The target is a polymerase nucleotidyl transferase domain-containing protein.

Target sequence: MERIAYFKSPERFVREMKEHIYKVVKEFEIYIFGSAVRGDYSPGLSDIDVAIVSDEFKDRDKKLQVYDLLFEKYFHTPFEFHILTKRQWEFYRRFIGDDLVKV

Starting minibinder sequence: MTNRERLAALRRQSLADQRELKRQVAEVRRRNARNPRVQELLDQVLEQIDSSIADVLAFFRFGPPRKVHSAEKPARQVVKTLEKFIRALA

Backbone model:
């Protein structure tokens, strides 16, 4: 799949990710953020930042399970995954501002 | 290279990355000595550095070849993200 296809409609792929994540995590929120939201990306160089947010990620084994799941399926894509507790996401929000979309 | 040697190299690199990130934080602290907002944010960056590196090191805990490869990419991405946050405060 061409890299540009991921940038034009990243939400479609993130909805697919949600289906997989629900098998491991009972409650979470998922966001796209950064240049993919602003529209100032370079398809050959930029990444698509995705935050998966849940306090279930206080359990490190749960973080590892989600990393393994996502990297197995999306390793060769421009997606970058940030697996965060709510406190860690609050910190990220201070740098991201409004450059985010909840999926 | 064996998985054991690859894991050891990844651990050394992650610890080296942690030290370098903290050096960069210290430089930004000096440049912003009179800005308490920046000092507060740098404290939070330091907390995130330690947490993220601990997660990366935990990924090296098991030996299956897939798990080693699974840890290399997030280790690089963690450093990239933290450097980006530090640069935003510089």
């Amino acid at each position: 799949m061409e890299r540009i296809a991921y940038f034009k409609s990243p939400e479609r792929f993130v909805r697919e990710m949600k289906e997989h994540i629900y098998k491991v995590v009972k409650e979470f929120e998922i966001y796209i953020f950064g240049s993919a939201v602003r529209g100032d990306y370079s398809p050959g160089l930029s990444d698509i930042d995705v935050a998966i947010v849940s306090d279930e990620f206080k359990d490190r084994d749960k973080k590892l399970q989600v990393y393994d799941l996502l990297f197995e399926k999306y390793f060769h894509t421009p997606f970058e995954f940030h697996i965060l507790t709510k406190r860690q996401w609050e910190f990220y929000r201070r740098f991201i501002g409004d450059d985010l979309v909840k999926v | 290279m064996t998985n054991r040697e690859r894991l050891a190299a990844l651990r050394r690199q992650s610890l080296a990355d942690q030290r370098e990130l903290k050096r960069q934080v210290a430089e930004v602290r000096r440049r912003n000595a009179r800005n308490p907002r920046v000092q507060e944010l740098l404290d939070q960056v330091l907390e995130q550095i330690d947490s993220s590196i601990a997660d990366v090191l935990a990924f090296f805990r098991f030996g299956p070849p897939r798990k080693v490869h699974s840890a290399e990419k997030p280790a690089r991405q963690v450093v990239k993200t933290l450097e980006k946050f530090i640069r935003a405060l510089a």

All structures and binding outcomes described here are computational predictions, not measurements.

## Trial 1: F59E/K80L

With F59E/K80L, the binder is predicted to bind far more weakly than the starting design, which remains the incumbent. Originally, Phe59 in binder helix 2 rests against target Leu64 and Tyr67, while Lys80 in helix 3 forms a salt bridge with target Asp47. The variant cannot be placed reliably, plausibly because it puts a charge against a hydrophobic patch and also removes an ion pair.

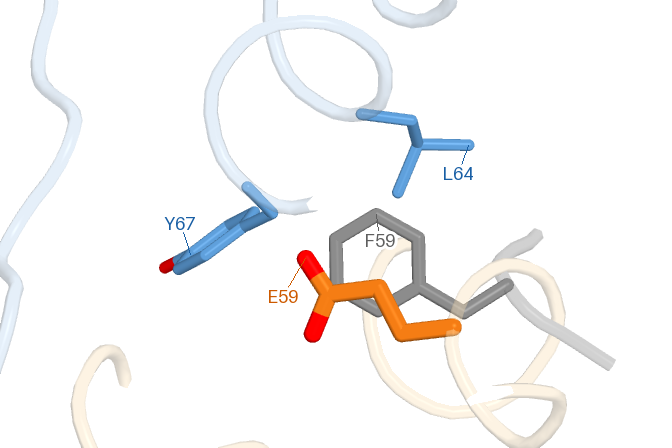
F59E beside target Leu64 and Tyr67, with the old side chain gray, the new one orange and target residues blue. These views use one predicted model apiece and draw its polar contacts as dashes; the discussion ignores those that don't recur across predictions.

## Trial 2: Q44G/F60I

Q44G/F60I gives a far better predicted binder and becomes the incumbent. In binder helix 2, Gln44 lies against target Phe91, which glycine only grazes; position 60 has no persistent target contact before or after. Removing a polar amide from beside an aromatic ring may help, but the contacts do not explain the gain.

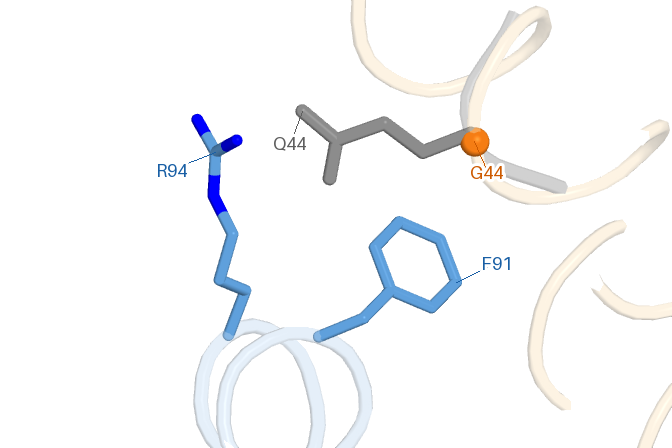
Q44G beside target Phe91 and Arg94.

## Trial 3: E40R/K73R

The E40R/K73R variant is expected to be a weaker binder and is set aside. Reversing the charge at binder position 40, in helix 2, removes a salt bridge to target Arg94. In helix 3, Arg73 keeps lysine's contact with target Phe71 and its hydrogen bonds to the backbone of target Phe75 and Thr77. It adds one to the Phe79 backbone but stops packing against Phe75.

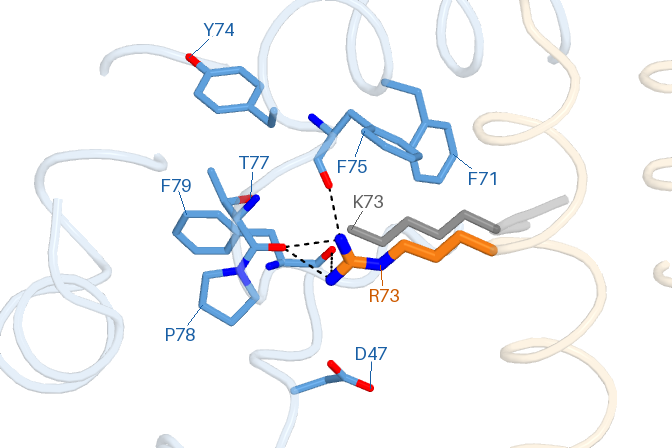
K73R among target Phe71, Phe75, Thr77 and Phe79.

## Trial 4: D55N/F59L

D55N/F59L is predicted to bind more weakly than the incumbent. In binder helix 2, neutral Asn55 loses aspartate's salt bridge to target Lys63. Leu59 still meets target Leu64 and Tyr67 but, unlike phenylalanine, does not reach Asp68. Either loss could account for the decline.

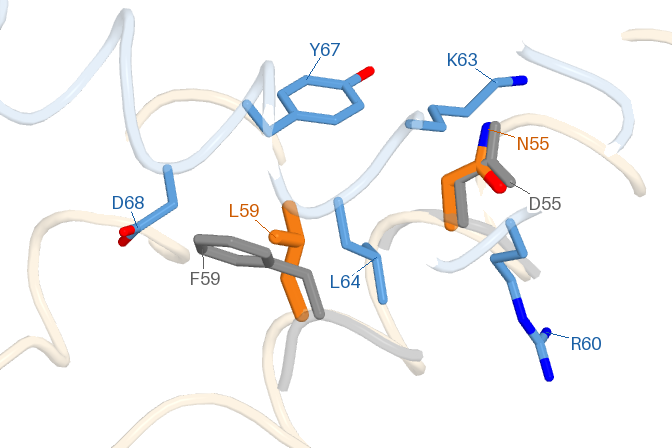
D55N and F59L with target Lys63, Leu64, Tyr67 and Asp68.

## Trial 5: K73L/K80R

K73L/K80R yields a far poorer predicted binder, with no dependable bound arrangement. A leucine side chain cannot donate the hydrogen bonds that binder Lys73 makes to the target backbone. Arg80 keeps the charge with which Lys80 pairs with target Asp47 and Glu80, so position 73 is the likelier cause, although it is not tested alone.

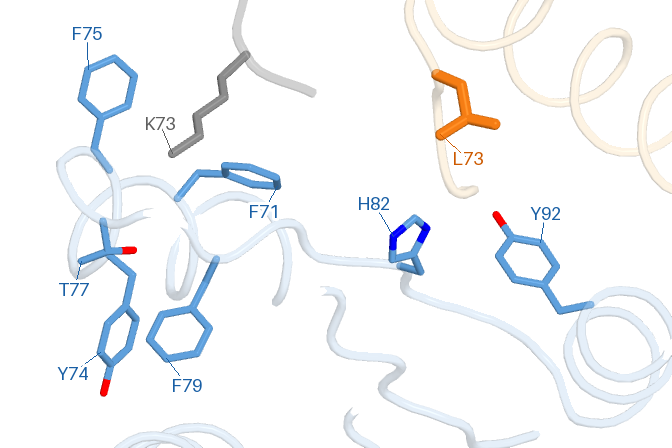
K73L laid onto the incumbent's pose, near target Phe71, Phe75 and Thr77.

## Trial 6: D55P/K67L

After D55P/K67L, the design is expected to be a much weaker binder, and its placement is uncertain. Neither new residue can maintain the incumbent's salt bridges, from binder Asp55 to target Lys63 and from binder loop residue Lys67 to target Asp68 and Glu72. Proline may also distort helix 2.

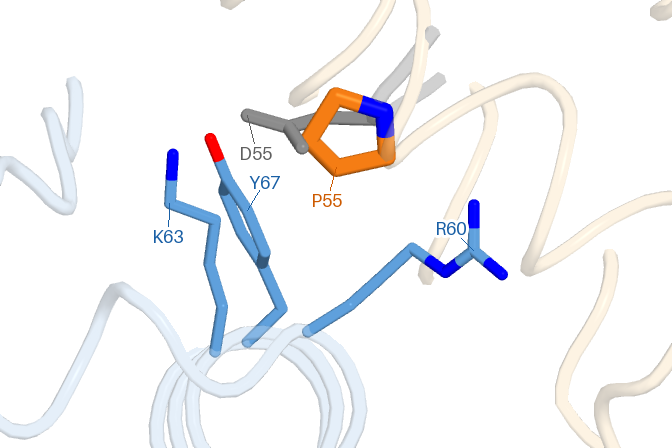
D55P near target Arg60, Lys63 and Tyr67.

## Trial 7: K80Q/L89K

K80Q/L89K is predicted to bind far more weakly, and no trustworthy complex emerges. Gln80 lacks the charge that suits target Asp47 and Glu80. Farther along binder helix 3, lysine replaces the leucine that lies against target Phe95, probably a poor exchange at a hydrophobic contact.

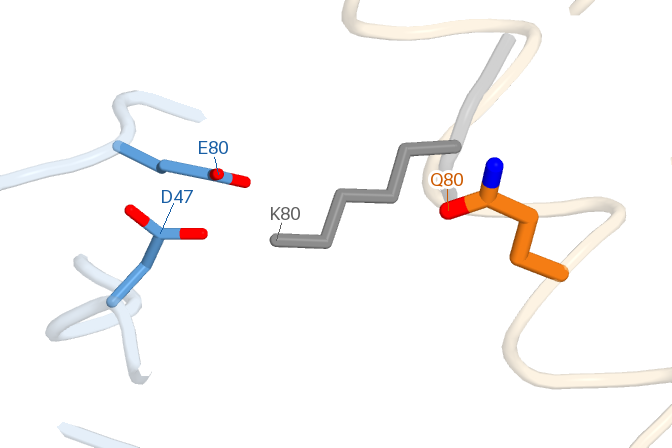
K80Q superimposed on the incumbent's pose, with target Asp47 and Glu80.

## Trial 8: L41V/D55N

Combining L41V/D55N makes a far poorer predicted binder. Leu41 in binder helix 2 leans on target Arg94, whereas the shorter valine only brushes that residue, Phe91 and Phe95. Binder Asn55 stays against target Lys63 but again forms no salt bridge, so the helix appears to loosen at two separate places.

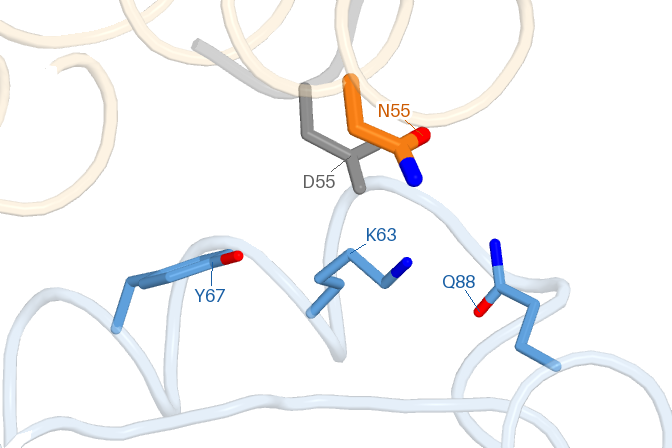
D55N with target Lys63, Tyr67 and Gln88.

## Trial 9: F59N/Q77R

F59N/Q77R is expected to be a much weaker binder. In binder helix 3, Gln77 touches target Glu80; arginine also reaches Phe81 and His82 and hydrogen-bonds to Tyr67 and the Phe81 backbone. However, binder Asn59 retains only target Leu64, and binder Gln48 loses target Tyr92. The added contacts apparently cannot offset the lost packing, or carry a cost of their own.

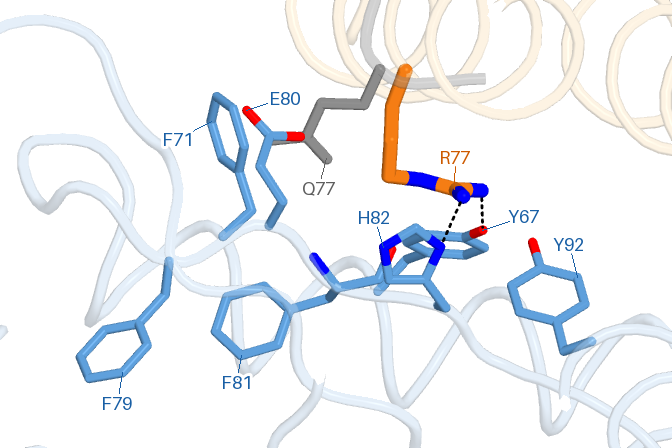
Q77R among target Tyr67, Glu80, Phe81 and His82.

## Trial 10: A58S/F85N

With A58S/F85N, the design is predicted to bind far more weakly. Phe85 in binder helix 3 nestles among target Phe91, Tyr92 and Phe95, of which asparagine keeps only Phe95. In helix 2, Ser58 retains alanine's contact with target Arg60 but loses Leu64. Both polar replacements seem ill suited to these hydrophobic surfaces.

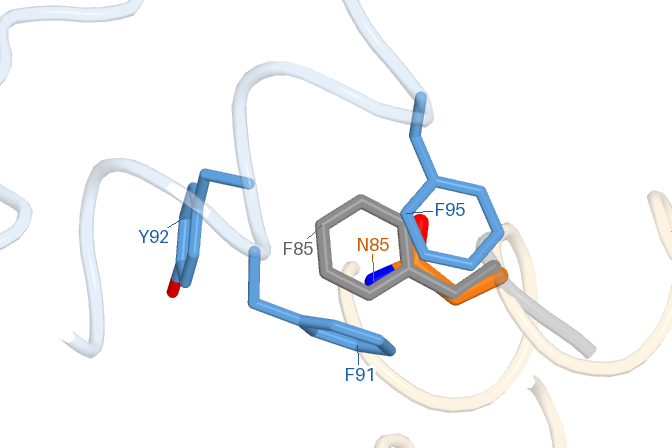
F85N beside target Phe91, Tyr92 and Phe95.

## Trial 11: D55A/F59S

D55A/F59S is a far poorer predicted binder than the incumbent. Both small side chains merely skim target Leu64, giving up the salt bridge to target Lys63 and the packing against Tyr67 and Asp68. The decline exceeds that of D55N/F59L, consistent with leucine preserving some hydrophobic contact that serine cannot.

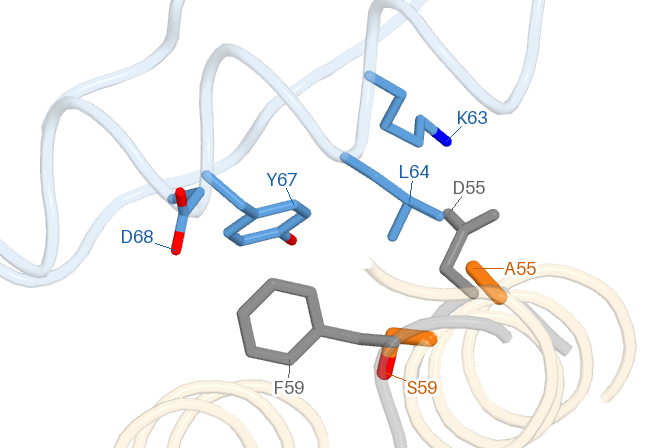
D55A and F59S with target Lys63, Leu64, Tyr67 and Asp68.

## Trial 12: H69W/Q77K

H69W/Q77K is expected to be a far weaker binder and has no reliable position on the target. In the incumbent's helix 3, His69 contacts target Phe75 and Gln77 contacts target Glu80. A larger ring and a positive charge might seem to complement these partners, so the contacts leave the result unexplained.

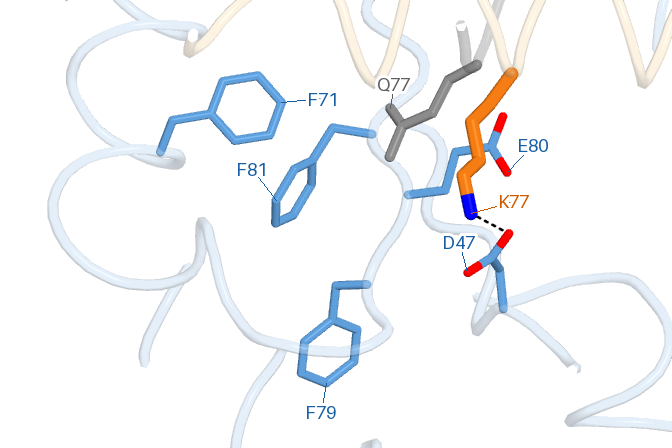
Q77K near target Asp47, Phe71 and Glu80.

## Trial 13: G63I/P74F

G63I/P74F is predicted to bind more tightly, and both substitutions are carried forward. Phe74 in binder helix 3 meets target Tyr67 and Phe71, as proline does, while loop residue Ile63 makes a marginal contact with target Asp68 where glycine makes no lasting one. Elsewhere, binder Phe62 gains target Gln65 and Asp68, binder Lys80 adds packing against target Glu80, and binder Ala58 loses target Arg60. Phenylalanine may fit the aromatic pair better, though either substitution could contribute.

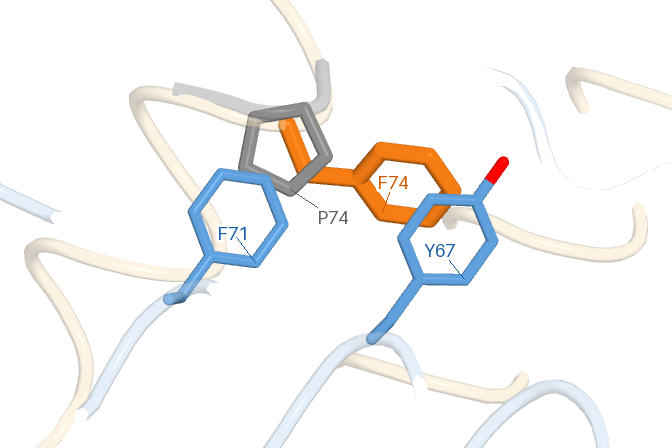
P74F beside target Tyr67 and Phe71.

## Trial 14: G44L/F85I

G44L/F85I is predicted to bind about as tightly as the new incumbent and is not adopted. Binder Leu44 restores packing against target Phe91, while Ile85 keeps target Phe91 and Phe95 but loses Tyr92. Binder Arg37 also no longer sits near the like charge of target Arg94. These gains and losses may cancel.

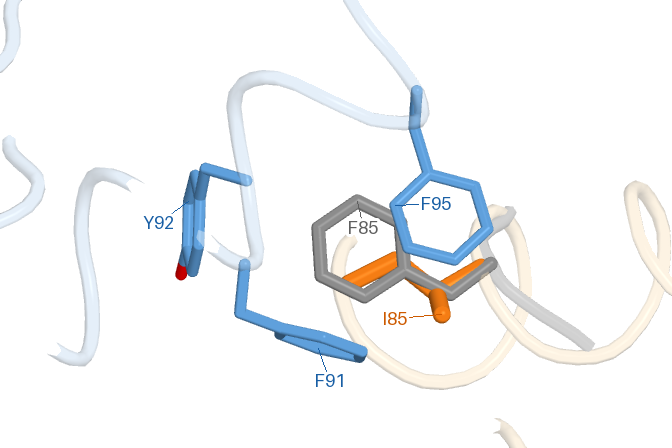
F85I among target Phe91, Tyr92 and Phe95.

## Trial 15: F62V/H69E

F62V/H69E leaves predicted binding essentially unchanged, so the incumbent stays. At the end of binder helix 2, Phe62 covers target Leu64, Gln65 and Asp68; valine scarcely reaches Leu64, which binder Ala58 also loses. Glu69 preserves histidine's contact with target Phe75. The ring at position 62 thus appears dispensable here.

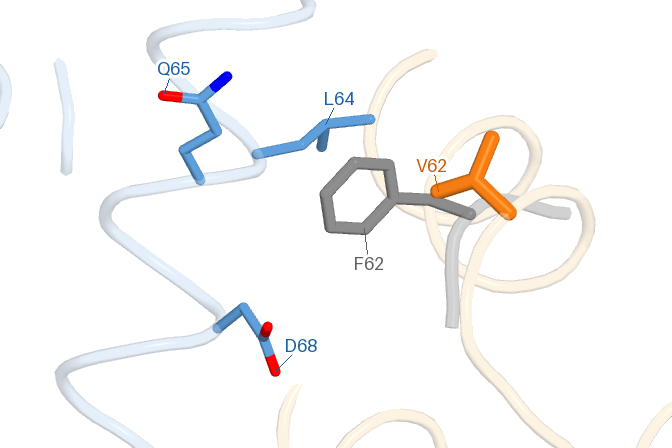
F62V with target Leu64, Gln65 and Asp68.

## Trial 16: F62L/F74S

F62L/F74S produces a poorer predicted binder. Binder Leu62 only grazes target Asp61 and Leu64, and Ser74 loses target Phe71 and most of its contact with Tyr67. Binder Gln48 and Ser51 also let go of target Tyr92 and Gln88, respectively, although binder Lys67 gains packing against target Asp68 and binder Arg37 parts from target Arg94. Since valine is tolerated at position 62, the loss of Phe74 is the more probable cause.

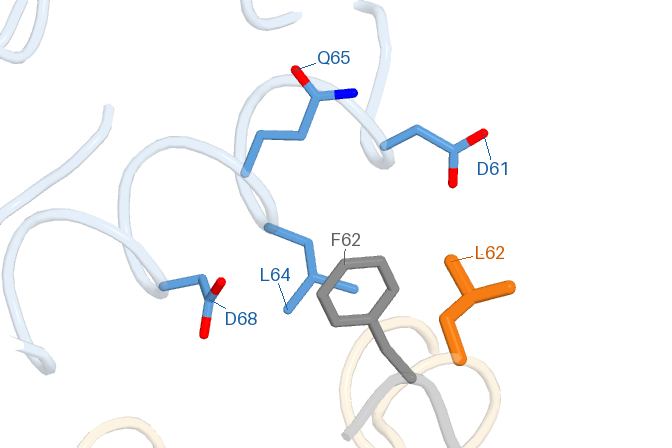
F62L near target Asp61, Leu64, Gln65 and Asp68.

## The resulting design and the target's preferences

The best design carries Q44G/F60I/G63I/P74F and is predicted to bind far more tightly than the start, with a confidently modelled interface.

Final sequence: MTNRERLAALRRQSLADQRELKRQVAEVRRRNARNPRVQELLDGVLEQIDSSIADVLAFIRFIPPRKVHSAEKFARQVVKTLEKFIRALA

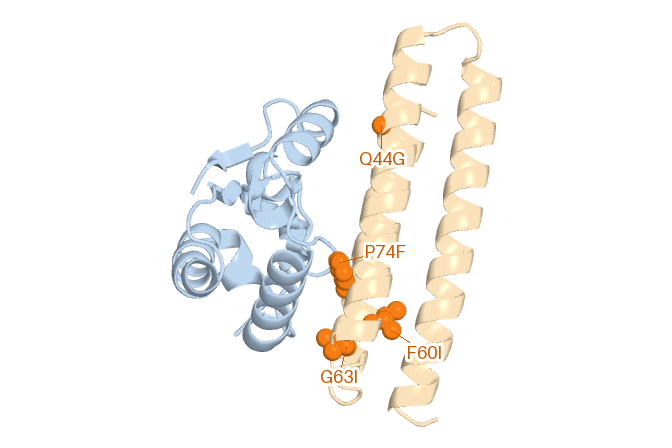
The final complex, with the target pale blue, the binder pale orange and side chains that differ from the start as orange spheres.

The predictions favor large hydrophobic side chains over the target's nonpolar patches: binder Phe59 against target Leu64 and Tyr67, Phe74 against target Tyr67 and Phe71, and Phe85 among target Phe91, Tyr92 and Phe95, supported by binder leucines at 41 and 89. Around these, they favor complementary charges: binder Asp55 for target Arg60 and Lys63, Lys67 for target Asp68 and Glu72, and Lys80 for target Asp47 and Glu80. Binder Lys73 supplies hydrogen bonding to the target backbone at Phe75.

In the pairs tested, the binder tolerates leucine at 44 with isoleucine at 85, and valine at 62 with glutamate at 69. The predictions disfavor polar residues at 59, 74 or 85, removal of the salt-bridging charges, and a positive charge in place of Gln77. Because every trial changes two residues, each single-position preference remains an inference.